How does a small helical protein grip a surface that mixes exposed hydrocarbon, backbone polar groups and charges of both signs? Covering the hydrocarbon is generally favorable, but a polar group that loses its water needs a partner in return. This is the problem posed by a mostly helical site on the stress-response A/B barrel domain-containing protein from Robinsoniella.

The target sequence is: MVKHILFWALKPEKKQDAEEIVTELNRKFQNMQPQIKGLLKAEVGANYNGGEFDFALYTEFVDRVSEIAYQGHPEHVKIKEYIKAITVGKVCVDYEC

The starting design, a three-helix minibinder of 82 residues, is: SSRRYQNQLREIAAMNADQAAAAKRTLRESGDGRERAVARHQIRLAADARRILAAGIRELEAGGDERVLRRTLRQLKRVLQR

In silico complex, binder last:
């Protein structure tokens, strides 16, 4: 199993919309999940602690091959481009378990 | 085995080719500048990924082991996240 975890910071002009953005992103990821082979779980959550990052994506994949296939999947690319347009930075951690 | 690793990379290669073809269709059919810019970017990523996949498959065919697969997947991750 692979865990693929990301944190993003929203653009300043988007921060007041964080809850609405996270709700919409979570809907997008939930709708996408059954279309992507080997994507076991996807969830988007708002950071309630404050700090550098405003929201997180948590995903689980059956293996590294499935996670790589997800990266280029057309439905994921659409969501990636939406996120890029409203964020200023991200960090990513992947690990096997 | 090496054959299983080769099949995994070939599966990714087929998906990469389908994604490149879809992006090329967007360039032929869309007049929207943003859609076209995304499509051009995806075509460039797919070309880099194709080269990486071809090299990984060749090394596995020549007797490479899981280390070749792991390196190939790492290289793909770096490209596809750009």
């Amino acid at each position: 199993m692979v865990k693929h975890i990301l944190f993003w910071a929203l653009k300043p002009e988007k921060k007041q919309d964080a809850e609405e953005i996270v709700t919409e992103l979570n809907r997008k990821f939930q709708n996408m999940q059954p279309q992507i082979k080997g994507l076991l779980k996807a969830e988007v959550g708002a950071n309630y602690n404050g700090g550098e990052f405003d929201f997180a994506l948590y995903t689980e994949f059956v293996d590294r091959v499935s996670e790589i296939a997800y990266q280029g999947h057309p439905e994921h690319v659409k969501i990636k481009e939406y996120i890029k347009a409203i964020t200023v930075g991200k960090v990513c951690v992947d690990y096997e378990c | 085995s090496s054959r299983r690793y080769q099949n995994q990379l070939r599966e990714i290669a087929a998906m990469n080719a389908d994604q490149a073809a879809a992006a090329k269709r967007t360039l032929r059919e869309s007049g929207d500048g943003r859609e076209r810019a995304v499509a051009r970017h995806q075509i460039r990523l797919a070309a880099d990924a194709r080269r990486i996949l071809a090299a990984g498959i060749r090394e596995l065919e020549a007797g490479g082991d899981e280390r070749v697969l792991r390196r190939t997947l790492r290289q793909l991750k770096r490209v596809l996240q750009r």

All structures and binding effects described here are computed predictions, not measurements. Each step makes one or two swaps in the running best, initially the starting design, and is compared with it.

Step 1 is E11D/L80V. Binder Glu11, in helix 1, forms a salt bridge with target Lys37, while binder Leu80, in helix 3, rests against target Gln71. The modelled interaction gets weaker. Val80 keeps its predecessor's contacts, but Asp11 has no steady partner, probably because it is too short. Binder Ile12, Lys77 and Arg82 also lose contacts, so the blame cannot be assigned to one swap.

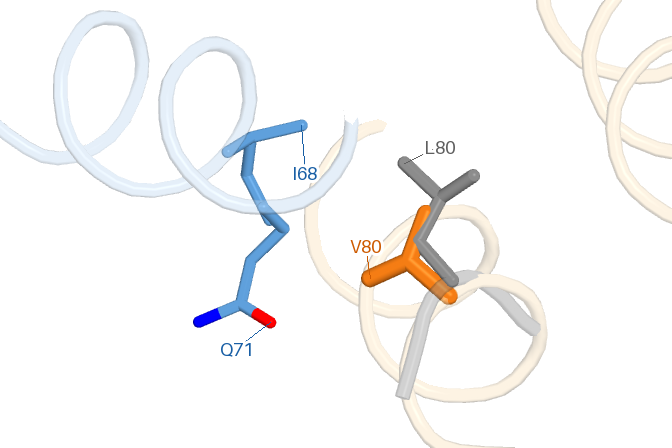
L80V beside target Ile68 and Gln71, with the old side chain gray, the new one orange and target residues blue. In every panel, a dashed line is a polar contact in that particular model; the text counts only contacts that most of the models share.

Step 2, R70W/K77N, changes two cations in helix 3. Arg70 pairs with target Glu96 but sits near the like charge of target Arg64. Lys77 lies along target Glu67, Ile68 and Gln71 and forms salt bridges to Glu67 and Asp94. The variant ranks lower. Trp70 leans on target Arg64, and Asn77 retains only target Ile68. The lost salt bridges plausibly outweigh any relief from repulsion.

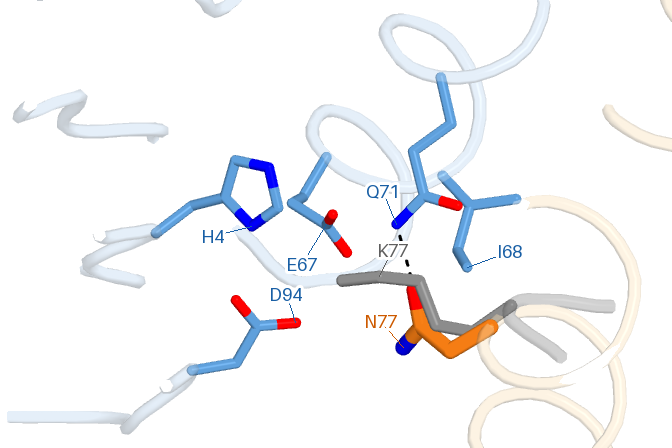
K77N among target His4, Glu67, Ile68, Gln71 and Asp94.

Step 3 is M15Q, in helix 1, where methionine touches target Ala69. The swap is predicted to improve binding and is carried forward. Gln15 hydrogen-bonds to the Ala69 backbone, and binder Arg34 gains a bond to the backbone of target Glu81, although binder Ile12 loosens from target Ile68. An amide can donate a hydrogen bond where a thioether cannot, which probably suits this exposed backbone.

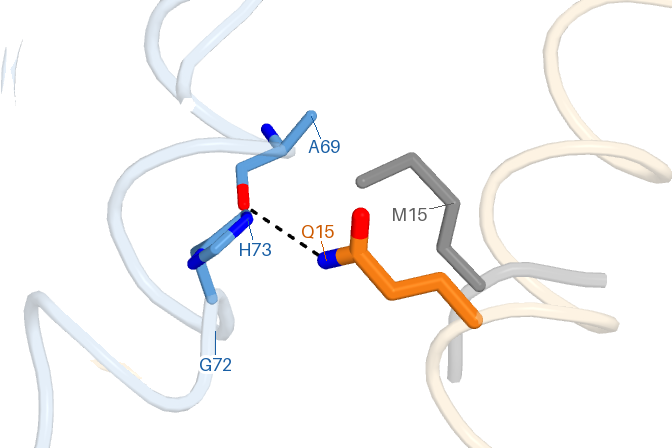
M15Q near target Ala69, Gly72 and His73.

Step 4 is I12L/Q81S. Ile12, in helix 1, now only grazes target Val65 and Ile68, and Gln81, in helix 3, brushes target His4, Gln71, Lys80, Lys90 and Cys92. The pair ranks higher, and both swaps join the running best. Leu12 settles against target Val65, Ile68 and Ala69, while Ser81 stays loosely engaged and the new Arg34 bond disappears. Moving the branch outward may fit this nonpolar patch better, though neither swap is tested alone.

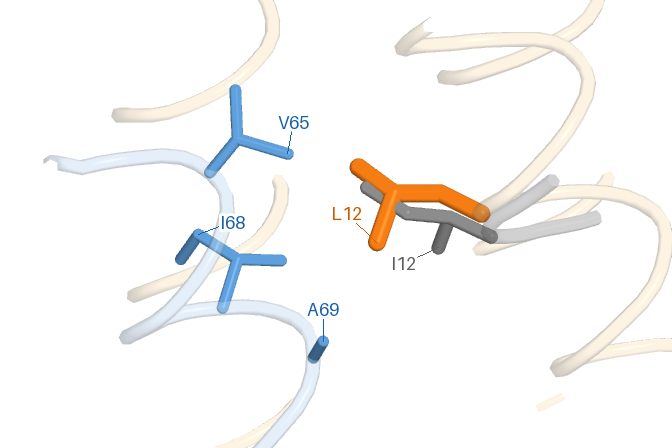
I12L facing target Val65, Ile68 and Ala69.

In step 5, Q8M/R70E replaces the helix 1 glutamine touching target Val65 and the arginine near target Arg64. The result is a predicted loss. Met8 still touches Val65 and Glu70 pairs with Arg64, but contacts shift elsewhere: despite some new hydrogen bonds, binder Gln19 leaves target Gly72 and binder Gln42 leaves target Val77. These shifts may offset the charge pairing.

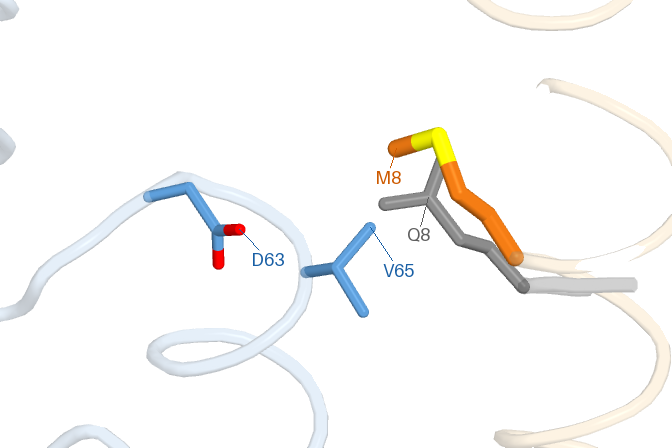
Q8M beside target Asp63 and Val65.

Step 6 is Q8V/L76F. Gln8 contacts target Val65, and Leu76, in helix 3, contacts target Ile68. The variant ranks far lower, and no reliable bound arrangement emerges. The phenyl ring may be too bulky, or valine may suit helix 1 poorly, but there are no contacts to decide between them.

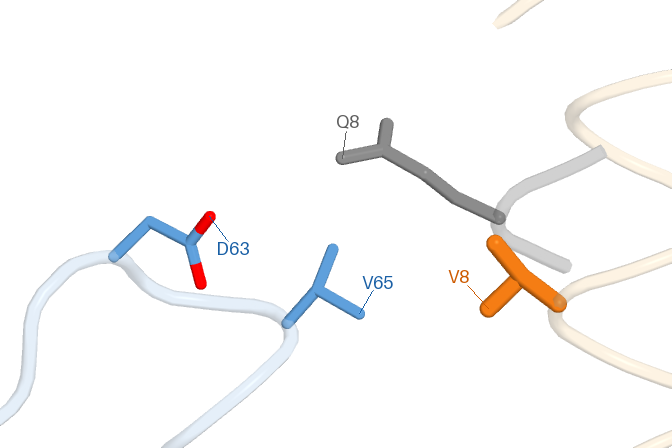
Q8V near target Asp63 and Val65.

Step 7, L76M/R82A, changes the same leucine on target Ile68 and the terminal arginine, which has a backbone hydrogen bond with target Lys80. The modelled interaction gets much weaker. Met76 still reaches Ile68, but Ala82 hardly meets Lys80, and binder Gln19 lets go of target Gly72. A looser terminus and a more flexible side chain at 76 could both contribute.

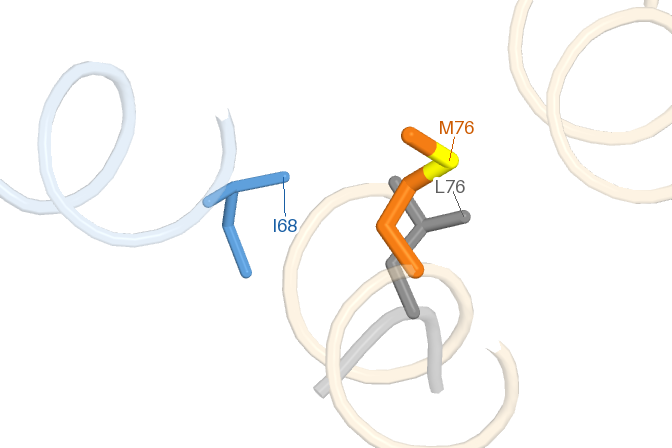
L76M next to target Ile68.

Step 8 is Q15W, at the glutamine that touches target Ala69 and bonds to its backbone. The predicted loss is large, and the binder can no longer be placed with confidence. Since this swap stands alone, the effect belongs to position 15. The indole is probably too large for a space that accepts methionine and favors glutamine.

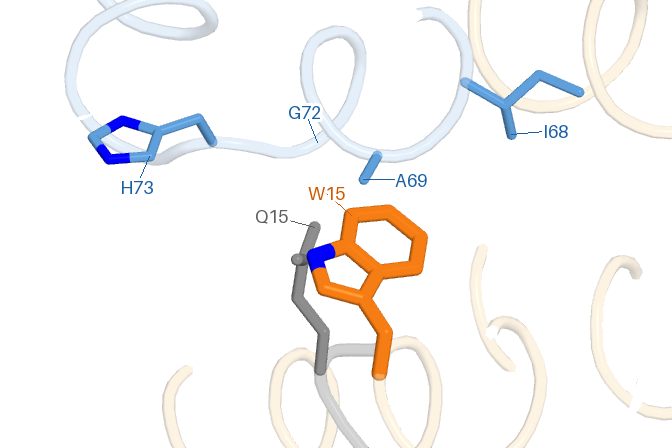
Q15W among target Ile68, Ala69, Gly72 and His73.

Step 9 is L76R/K77M. Both old residues touch target Ile68, and Lys77 also bonds to target His4, Glu67 and Asp94. The swaps are predicted to impair binding severely, leaving no trustworthy model of the complex. A likely reason is a double mismatch, with charge placed against hydrocarbon and hydrocarbon against two carboxylates.

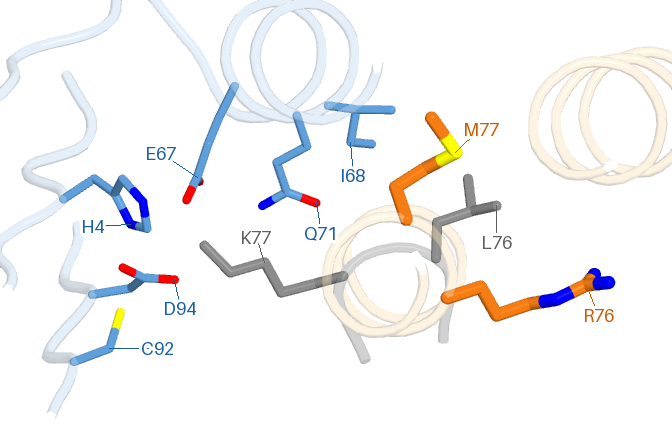
L76R/K77M near target His4, Glu67, Ile68 and Asp94.

Step 10, L73W/K77N, alters that same bridging lysine together with Leu73, which lies a turn earlier against target Arg64, Val65 and Ile68. The design ranks far lower, and its placement is uncertain. Asn77 presumably forfeits the salt bridges as in step 2, and tryptophan may add crowding.

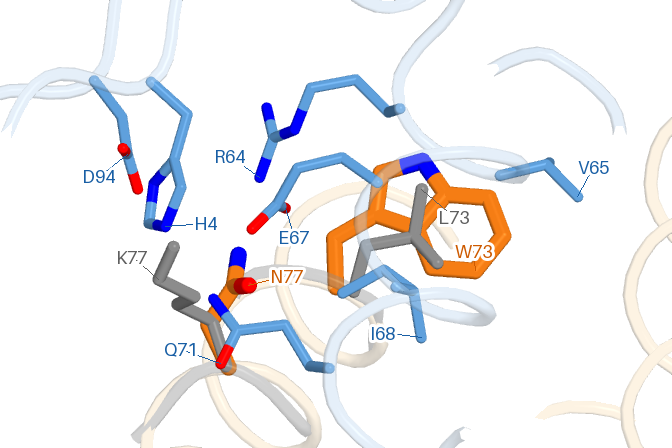
L73W/K77N near target Arg64, Val65, Glu67, Ile68 and Asp94.

Step 11 is R70P/L76I, at the arginine near target Arg64 and the leucine on target Ile68. The modelled interaction gets weaker. Pro70 only skims Arg64 and Ile76 still meets Ile68, so the contacts explain little. Proline lacks a backbone NH and isoleucine branches close to the backbone, and either might disturb helix 3.

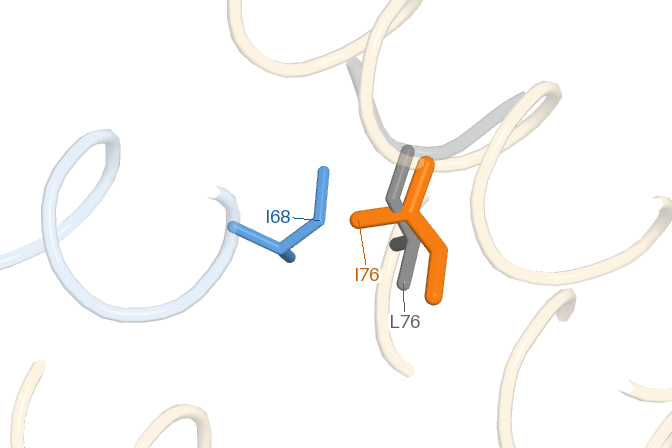
L76I beside target Ile68.

Step 12 is K77R/L80R. Lys77 engages target His4, Glu67, Ile68 and Asp94, and Leu80 lies against target Gln71. A large predicted loss follows. Arg77 keeps both salt bridges but loses the His4 hydrogen bond and the close fit along Glu67, while Arg80 adds contacts to target Ile68 and Gly72. The contacts hardly explain so large a loss, though removing water from two bulky guanidinium groups may be costly.

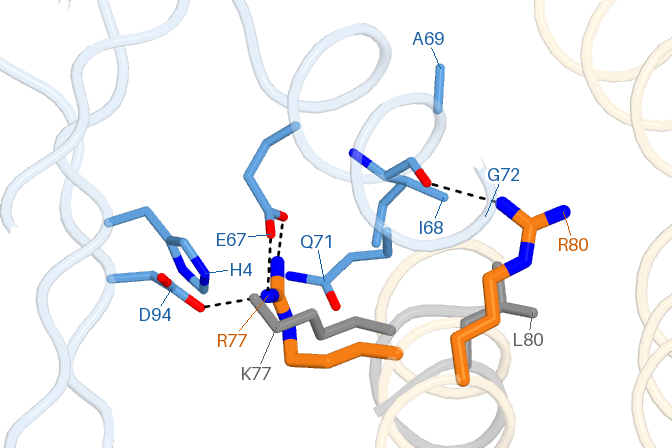
K77R/L80R among target His4, Glu67, Ile68, Gln71, Gly72 and Asp94.

Step 13, Q42M/L76Y, changes the helix 2 glutamine touching target Val77 and the leucine on target Ile68. The variant ranks far lower, with no dependable bound structure. The resemblance to step 6 suggests that an aromatic ring fits poorly at 76, although Met42 may share the blame.

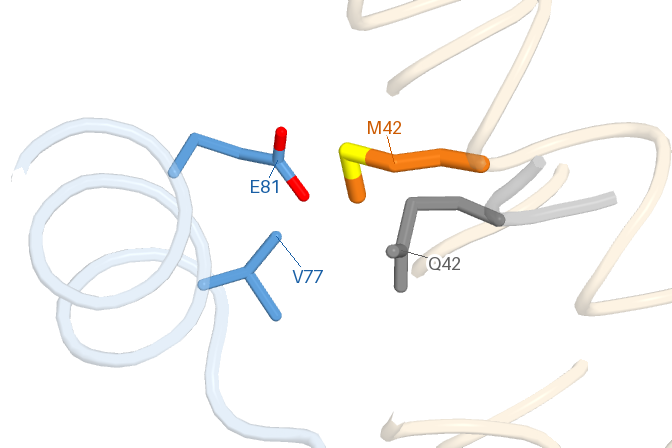
Q42M near target Val77 and Glu81.

Step 14 is Q19N, in helix 1. The glutamine bonds to the backbone of target Gly72 and touches Gly72 and Pro74. The modelled interaction gets stronger, and the swap enters the running best. Asn19 keeps the hydrogen bond and the Pro74 contact. Binder Gln42 moves from target Val77 to Gly72 and Pro74, and binder Val38 reaches target Lys78. The shorter amide may let helix 2 settle more favorably.

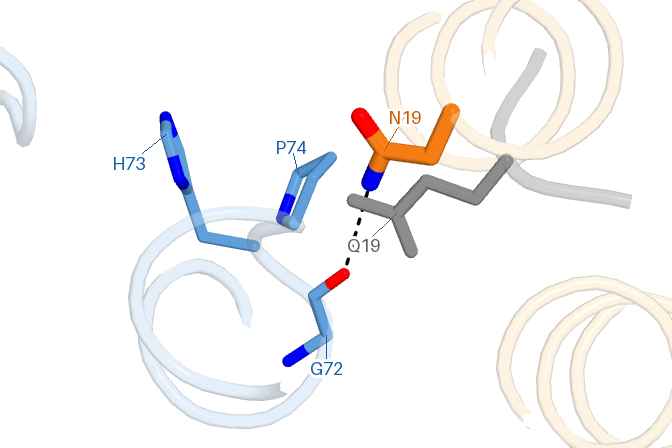
Q19N beside target Gly72, His73 and Pro74.

Step 15 is A23H, at a helix 1 alanine with no steady target contact. Predicted binding is essentially unchanged, so the running best keeps alanine. His23 touches target Pro74 and Val77 and bonds to the Gly72 backbone. Binder Asn19 and Gln42 both give up their Gly72 bonds, with Asn19 turning to target Ala69. The gains and losses appear to cancel.

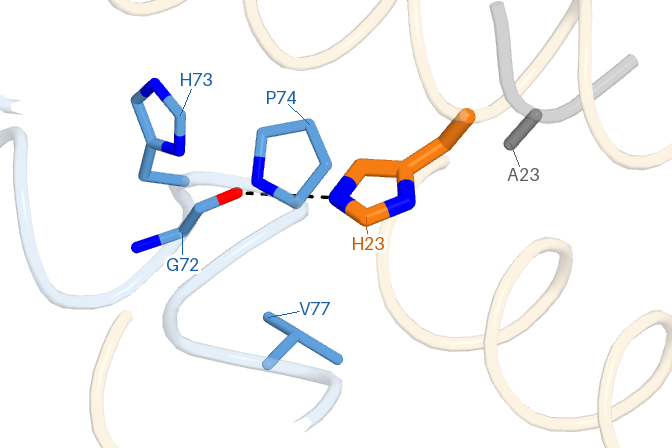
A23H near target Gly72, His73, Pro74 and Val77.

Step 16 is Q42E/R70E. Gln42 bonds to the backbone of target Gly72 and touches Pro74, while Arg70 pairs with target Glu96 close to Arg64. The swaps are predicted to impair binding. Glu70 forms a salt bridge with Arg64, and Glu42 touches target Pro74 and Val77 but loses the hydrogen bond. A carboxylate cannot donate to a backbone carbonyl, which may be the cost.

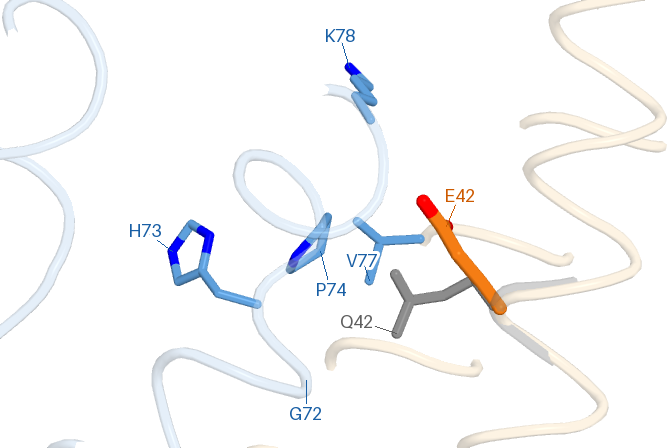
Q42E among target Gly72, Pro74, Val77 and Lys78.

Step 17, Q42E/R50M, replaces the same glutamine at target Gly72 and Pro74, along with a helix 2 arginine that has no steady target partner. The variant ranks lower. Glu42 touches only target Val77, and Met50 remains unengaged. The swap shared with step 16 is the likelier cause, perhaps because it brings an unpaired charge to the interface.

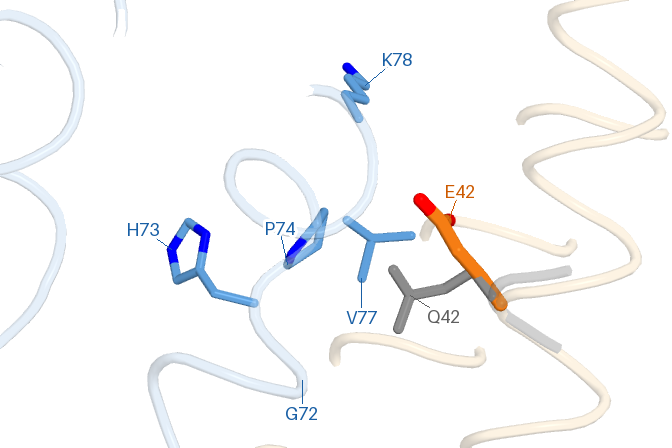
Q42E beside target Gly72, His73, Pro74 and Val77.

Step 18 is A23H/R70D. Ala23 has no steady contact, and Arg70 lies near both Glu96 and Arg64 of the target. The result is a predicted gain, and both swaps are kept. His23 repeats the contacts of step 15, and Asp70 forms a salt bridge with Arg64. Because A23H alone is neutral, the comparison points to R70D, at least alongside His23. Turning repulsion into attraction probably helps, but Glu70 makes the same bridge in two lower-ranking variants, so side-chain length or the accompanying swaps seem to matter.

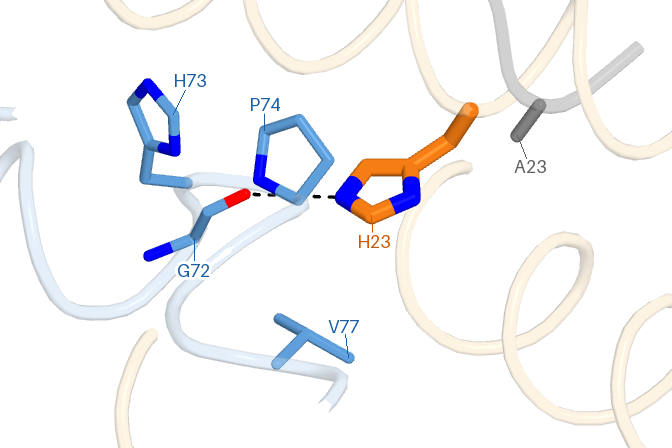
A23H facing target Gly72, Pro74 and Val77.

The overall best design carries I12L/M15Q/Q19N/A23H/R70D/Q81S and ranks far higher than the start, with a confidently predicted interface. Its sequence is: SSRRYQNQLRELAAQNADNAAAHKRTLRESGDGRERAVARHQIRLAADARRILAAGIRELEAGGDERVLDRTLRQLKRVLSR

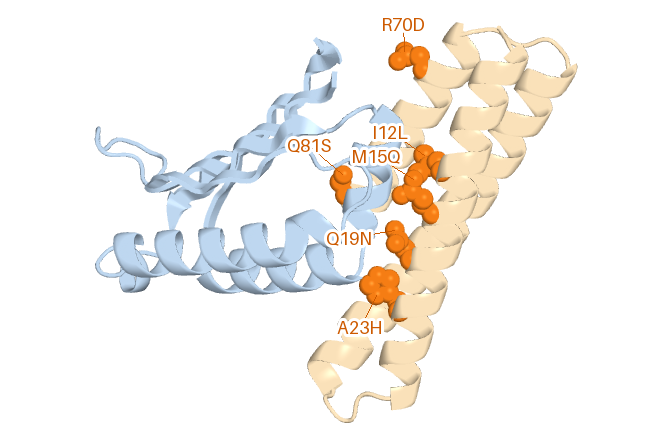
The final complex, with the target pale blue, the binder pale orange and side chains that differ from the start as orange spheres.

The predictions favor medium-sized aliphatic side chains over the target's Val65, Ile68 and Ala69 patch, supplied by binder Leu12 and Leu73. They also favor keeping Leu76. Although it is not among the final model's main contacts, every variant replacing it ranks lower, always with a second swap present.

Along the target backbone from Ala69 to Pro74, the preference is for neutral amides at binder positions 15, 19 and 42, with asparagine at 19 and histidine tolerated at 23. Around these, the favored charges complement the target's: binder Lys77 for Glu67 and Asp94, binder Glu11 for Lys37, binder Arg34 for Glu81 and binder Asp70 for Arg64. Binder Ser81 and Arg82 add backbone hydrogen bonds with target Lys80.

The predictions argue directly against tryptophan at binder position 15. On the less certain evidence of paired swaps, they also discourage aromatic rings at 73 or 76, a carboxylate at 42, and any of the tested replacements for Lys77, even arginine.